The target is a DNA ligase D-like 3'-phosphoesterase domain-containing protein.

Target sequence: MSLDEYQRLRDFTKSPEPKGSTKKSAGSIFVVHEHHATHLHYDLRLEMGGVLRSWAVPKEPPEKEGVKRLAIQTEDHPLEYADFEGTIPEGMYGAGAVRIWDKGEFSLEEEKEDRLLFLLKGRKLIGRYALIKTKFKGKDSWLLFKRKP

Starting minibinder sequence: DEEEKEELLDDLRIYMLNKLGGNEKHKKKFKEFYEKNKEKLKKMSLSTVFEIFKNMYEGFEEEELFQ

In silico complex, binder last:
Amino acid sequence: MSLDEYQRLRDFTKSPEPKGSTKKSAGSIFVVHEHHATHLHYDLRLEMGGVLRSWAVPKEPPEKEGVKRLAIQTEDHPLEYADFEGTIPEGMYGAGAVRIWDKGEFSLEEEKEDRLLFLLKGRKLIGRYALIKTKFKGKDSWLLFKRKP
Amino acid sequence: DEEEKEELLDDLRIYMLNKLGGNEKHKKKFKEFYEKNKEKLKKMSLSTVFEIFKNMYEGFEEEELFQ
Repeated sequence: MSLDEYQRLRDFTKSPEPKGSTKKSAGSIFVVHEHHATHLHYDLRLEMGGVLRSWAVPKEPPEKEGVKRLAIQTEDHPLEYADFEGTIPEGMYGAGAVRIWDKGEFSLEEEKEDRLLFLLKGRKLIGRYALIKTKFKGKDSWLLFKRKP
Repeated sequence: DEEEKEELLDDLRIYMLNKLGGNEKHKKKFKEFYEKNKEKLKKMSLSTVFEIFKNMYEGFEEEELFQ
């Protein structure tokens, strides 16, 4: 896990985002950021290996079974980002207002290169979830959905 | 299933719009392409649609480099 790409994309002299460092994790959290860019989207972030593994989700992550969402994996984020809310200036990577949409505990059930099965205990996202890599050309697209109990 | 595919197609549309960012010229071109071809796109595999959108994005990026 590395923050190299996260730090490469940003100018911390102008952005309120934390520079961060990799850390030993004492727990496992998740956060979903609501990102008011030119078009609203969401960022699902899972604490794994001392960083927040991150996916951009074009619409609200599913609260109910039977809904699948595209999730595009993005660069890992520092753990400090889990509490971040603020406005990223115009002209910068990820410009727009960032707010916390949901946050809580994350429990990993299964980890494979192309599949994550996990439990979320948030305020909105509660229950058993899956991220499954698609077979689309490129390596960053996944499907996010709530699993049956 | 057809309803699920239509939802994922819309997800791809929104992803594309966000990826184009503040470039209003390219967003307008993409929006016009999408609306003109929406019914045809619904009949394609999502993998094919993803590839089409990726190629459009790369073409837009090339345009900006050589303006």

All structures and outcomes described here are a model's predictions, and none has been verified by measurement.

Problem: The starting design is the first template, the best design so far against which each candidate is compared. In its first helix, E4 lies against the target's K68 and forms a salt bridge with it. What does the mutation E4R do?

Solution: Predicted affinity is far lower, and the model cannot place the binder with confidence. Arginine probably turns an attraction to K68 into a repulsion between positive charges.

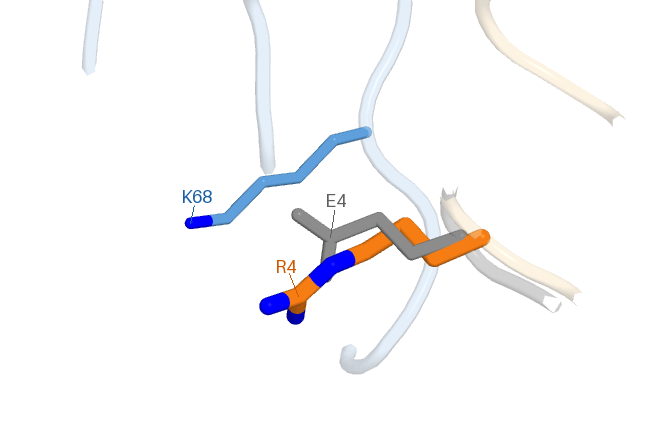
E4R beside target K68, with the old side chain in gray, the new one in orange and the target in blue. The close-ups each come from a single predicted structure, whose polar contacts are dashed; a bond that most other predictions lack is treated as absent in the text.

Problem: Three leucines in the binder's first helix touch the target: L8 at R69 and L143, L12 at L70, and L17 at H39. How does a candidate with L8N, L12A and L17S fare?

Solution: It is far less likely to bind, by the model, and has no reliable pose. Smaller or polar side chains plausibly strip away hydrophobic packing along the helix, though no single mutation can be blamed.

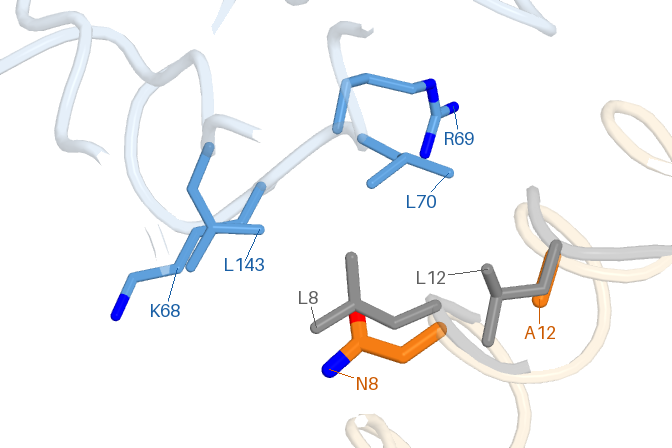
L8N and L12A, laid onto the template's pose, with target K68, R69, L70 and L143.

Problem: In the binder's third helix, L46 rests on the target's F136. What happens with L46F?

Solution: The mutation is predicted to impair binding. F46 still meets F136, and binder D11 adds packing against target K59, so the contacts do not explain the decline. The rigid ring may simply fit less well than leucine.

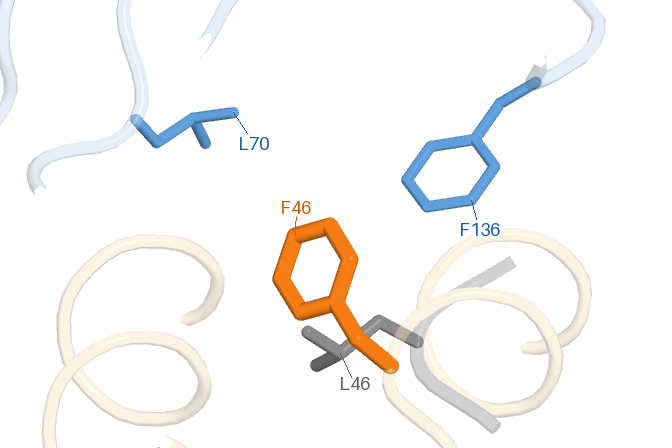
L46F with target L70 and F136.

Problem: Binder L8 nestles against R69 and L143, both on target strands. What is the effect of L8M alone?

Solution: The predicted effect is strongly negative, with no dependable binding pose. Methionine is also hydrophobic, so this spot seems to need something more specific, perhaps leucine's compact, branched shape.

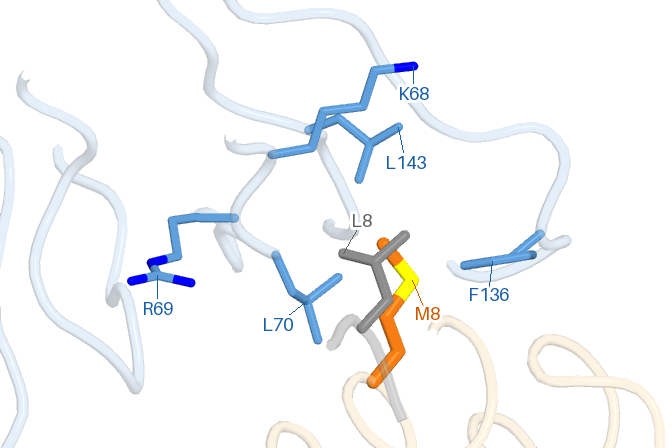
L8M with target K68, R69, L70, F136 and L143.

Problem: Binder D11 touches target P58 and L70, makes a salt bridge with K59 and hydrogen-bonds to the L70 backbone. Further along the first helix, L17 and N18 lean on target H39, with N18 also hydrogen-bonding to its backbone. What follows from D11P, L17T and N18D together?

Solution: The candidate is predicted to bind much worse, and its placement is uncertain. Proline cannot supply aspartate's polar bonds and tends to disrupt a helix, which makes it a likely cause, but the other mutations may contribute.

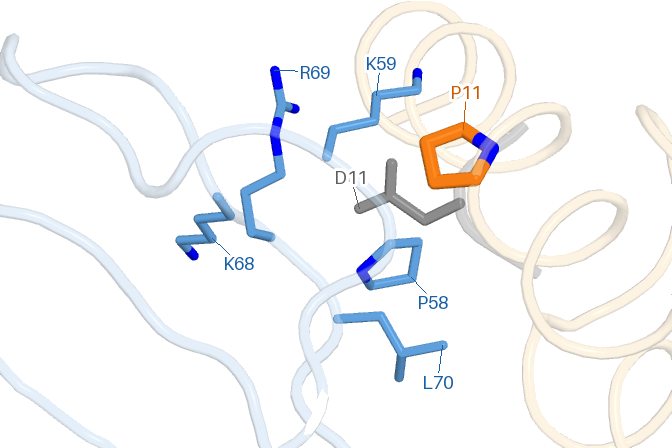
D11P, laid onto the template's pose, with target P58, K59, R69 and L70.

Problem: Binder L17 covers H39 in a target loop. How does L17A compare with the template?

Solution: Predicted affinity is lower. A17 still touches H39, but its methyl group presumably buries less of the ring than leucine does.

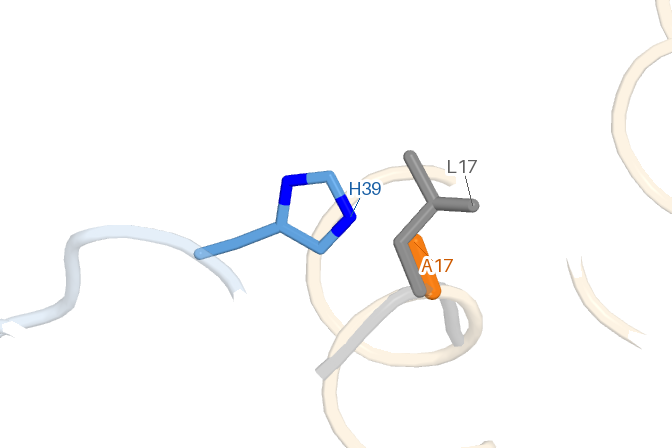
L17A with target H39.

Problem: Next door, binder N18 touches target H39 and hydrogen-bonds to its backbone. What does N18Y bring?

Solution: Predicted binding is about the same, and the template stays. Y18 gives up H39 to lie against H41 on a target strand, while binder D11 loses touch with target P58. The new packing may roughly offset these losses.

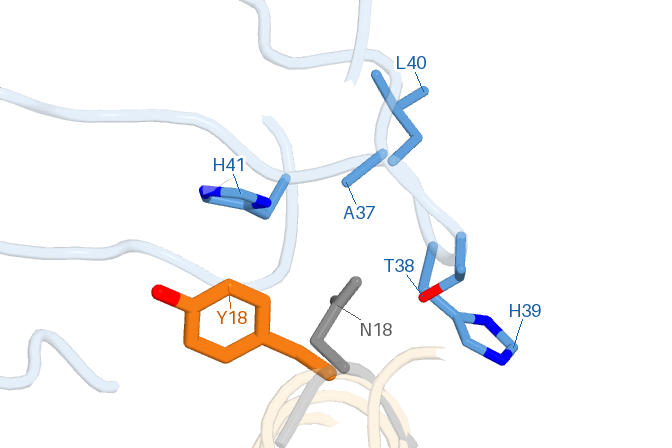
N18Y with target T38, H39, L40 and H41.

Problem: Binder E7 and D11 both form salt bridges with target K59, and D11 also holds P58 and L70. A helical turn later, I14 lies over P58 and K59. What comes of E7V, D11E and I14M?

Solution: By the model, this candidate is much less likely to bind, and no convincing pose emerges. Valine removes a charge, glutamate pushes another farther out, and methionine reshapes a hydrophobic contact. Any of these could unsettle the fit around K59.

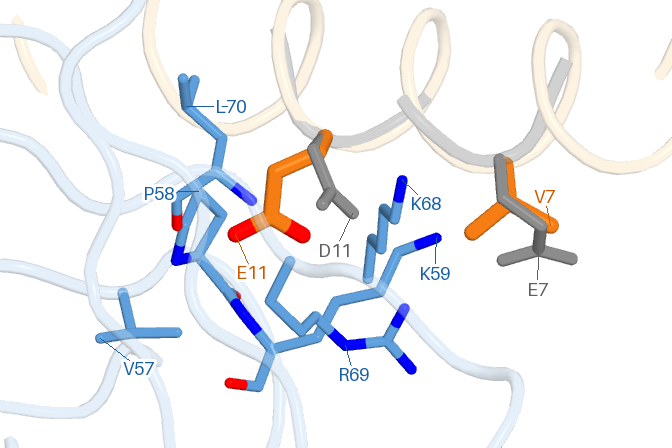
D11E and E7V, laid onto the template's pose, with target P58, K59, R69 and L70.

Problem: In the binder's third helix, E51 only grazes the target's K137. Does E51Q make a difference?

Solution: The predicted effect is neutral, so the template is unchanged. Q51 brushes K137 just as lightly, suggesting that the negative charge here contributes little.

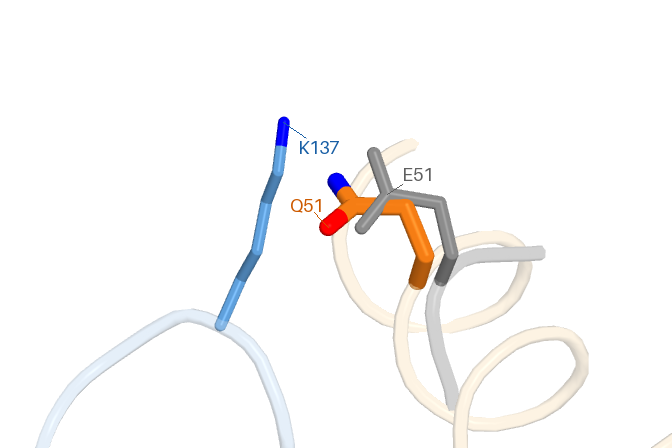
E51Q with target K137.

Problem: What if the same binder E51, at the fringe of target K137, undergoes E51R?

Solution: The candidate is predicted to bind worse. R51 keeps no lasting contact with the target. Since neutral glutamine is tolerated, the likely cost is adding a positive charge near K137.

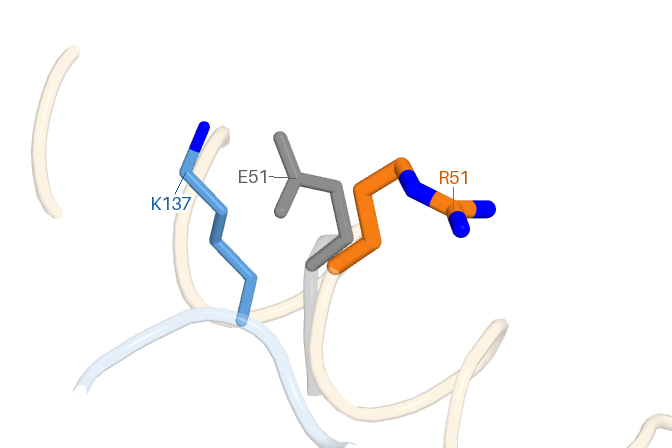
E51R with target K137.

Problem: Back in the first helix, binder E4 pairs with target K68. How does E4K fare?

Solution: It is predicted to impair binding severely, leaving no trustworthy pose. Lysine and arginine give the same result, which points to charge reversal beside K68 as the cause.

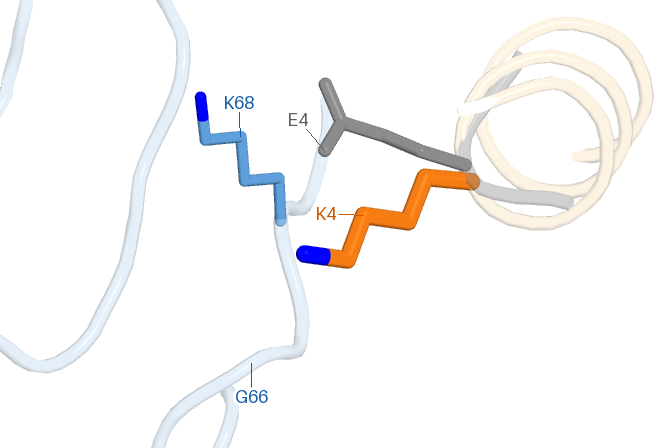
E4K with target G66 and K68.

Problem: The template still has N18, hydrogen-bonded to the backbone of target H39. What is the outcome of N18M?

Solution: Predicted affinity is higher, and this candidate becomes the template. M18 trades H39 for packing on target H41 and P58. Elsewhere, binder K27 gains a hydrogen bond to H39, L8 reaches K68 and Y15 reaches L70, while D11 slips off P58. Flexible methionine may settle between H41 and P58 in a way that tyrosine, which meets only H41, does not.

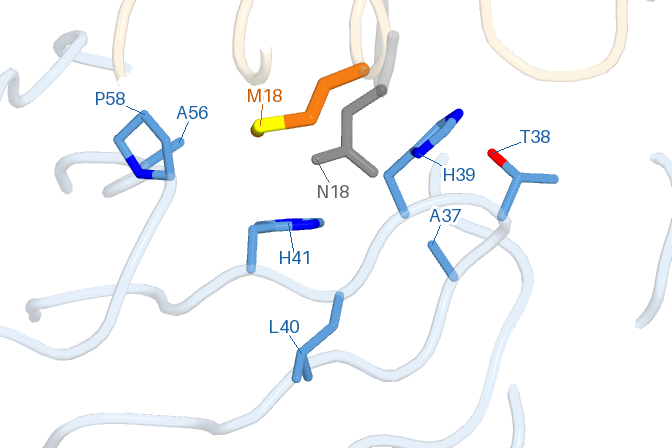
N18M with target H39, H41, A56 and P58.

Problem: In the new template, binder D11 forms salt bridges with target K59 and R69, touches L70 and hydrogen-bonds to its backbone. What does D11N do?

Solution: The candidate is far less likely to bind, by the model, which finds no secure placement for it. Asparagine is nearly the same size but neutral, so the charge pairing with K59 and R69 appears central.

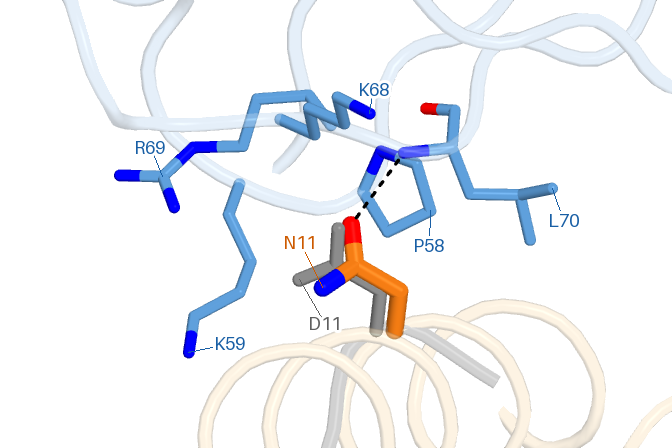
D11N with target P58, K59, R69 and L70.

Problem: Binder K19, in the first helix, has no persistent contact with the target. Does K19L matter?

Solution: The predicted effect is negative. L19 makes no steady contact either, so the interface offers no explanation. The cost may lie within the binder itself.

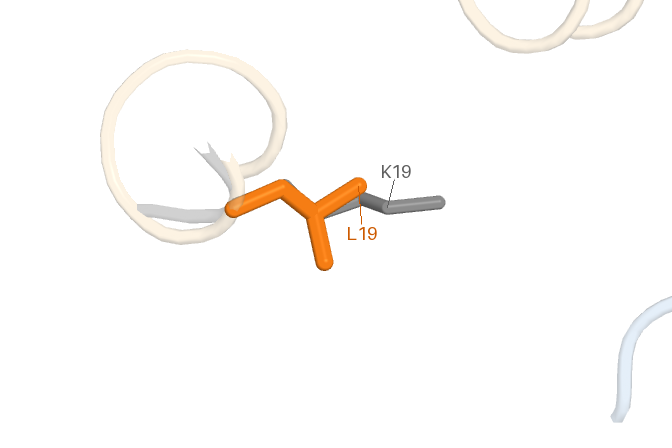
K19L, with no target residue close enough to be drawn.

Problem: Binder D11 engages target K59, R69 and L70, I14 sits on P58 and K59, and E51 skims K137. How do D11E, I14M and E51K perform together?

Solution: Predicted affinity is much lower, and the pose is unresolved. D11E and I14M also appear in the earlier candidate with E7V, which casts suspicion on that pair without separating them. A lysine near K137 may add to the cost, as arginine seems to.

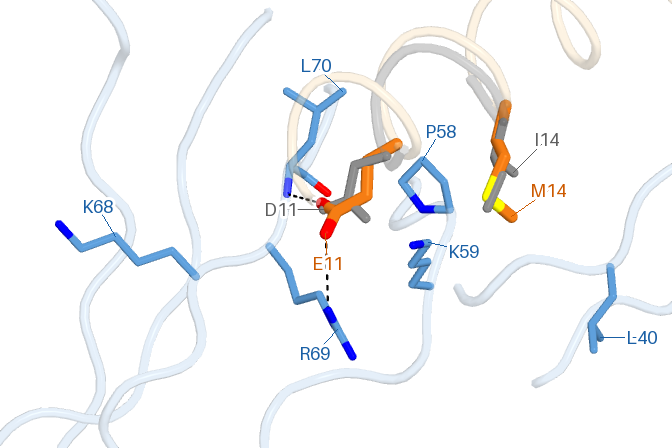
D11E and I14M with target P58, K59, R69 and L70.

Problem: In the template's first helix, E7 forms salt bridges with target K59 and R69, and L12 touches target L70. In its third helix, K54 has no stable target contact. What results from E7D, L12M and K54M?

Solution: The combination is predicted to improve binding and becomes the template. D7 only just reaches K59 and R69, M12 turns to target F136, and M54 lies along target K137. Binder N55 gains a hydrogen bond and E58 a salt bridge to K137, while D11 regains P58. Removing a positive charge may let the third helix close on K137, but the credit cannot be divided among the mutations.

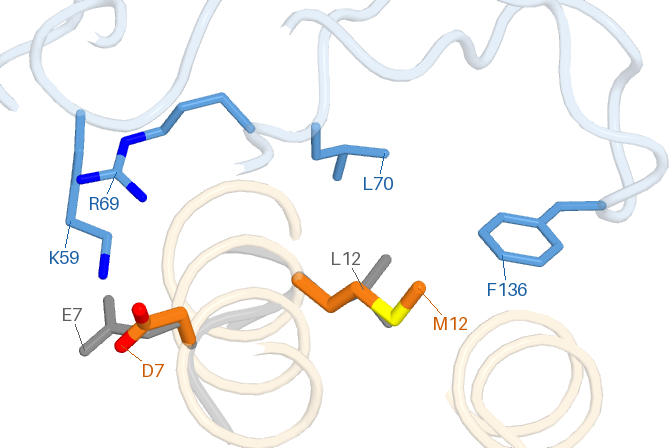
E7D and L12M with target K59, R69, L70 and F136.

Problem: In the first helix, binder K5 makes no regular target contact, M12 meets target F136, and M18 meets H41 and P58. What do K5H, M12I and M18N do?

Solution: This candidate is predicted to bind worse. H5 stays clear of the target, I12 barely reaches L70 and F136, and N18 returns to H39 and its backbone. Binder M54, N55 and E58 all lose K137. Binder F50 now touches target K139, but K19 also comes near that like charge. Losing the methionines' packing and the hold on K137 is a plausible cause, though the mutations are not separated.

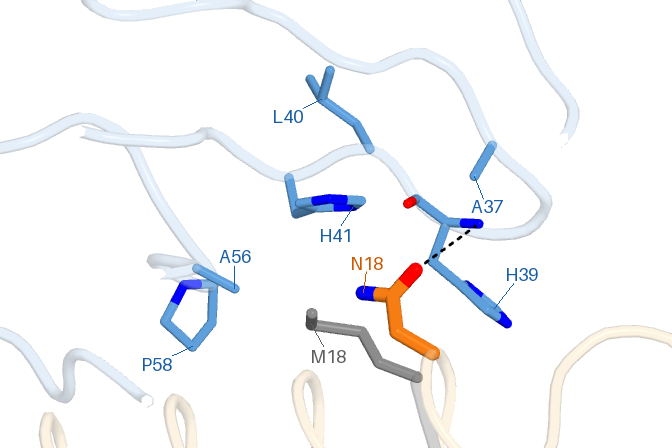
M18N with target H39, H41, A56 and P58.

The best design overall carries N18M together with E7D, L12M and K54M. It is predicted to bind far better than the starting design, with a confidently modelled interface.

Final sequence: DEEEKEDLLDDMRIYMLMKLGGNEKHKKKFKEFYEKNKEKLKKMSLSTVFEIFMNMYEGFEEEELFQ

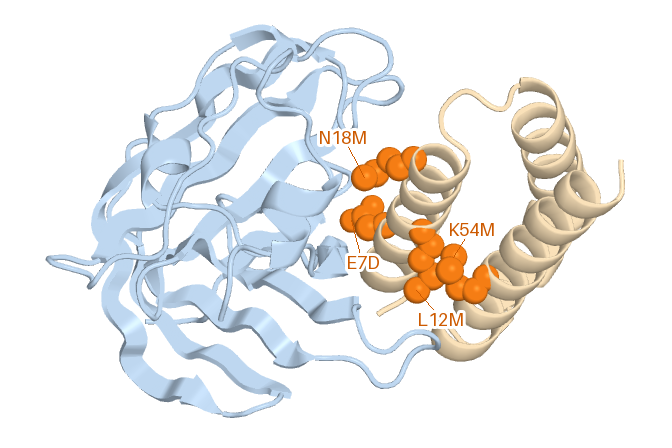
The final complex, with the target in pale blue, the binder in pale orange and the side chains that differ from the start as orange spheres.

The predictions favor a first helix that answers the target's positive charges with acids: E4 for K68, and above all D11 for K59, R69 and the L70 backbone. Binder D10 also pairs with K59, though it is never varied. Between the acids, the model prefers hydrophobic side chains of particular shapes: leucine at 8 against R69 and L143, leucine at 17 over H39, and methionine at 18 on H41 and P58. Binder I14 and Y15 complete this face at P58, K59, L70 and I72.

Target F136 is covered by binder M12, L46, S47 and F50, while K137 is held by M54, N55 and E58. Here leucine is favored over phenylalanine at 46, and the methionines at 12 and 54 are supported only as part of a combination. The predictions argue against a positive charge at binder positions 4 and 51, against removing the charge at 11, against shrinking L17 and against replacing K19 with leucine. Even mild-looking mutations such as L8M and D11N carry a large predicted cost.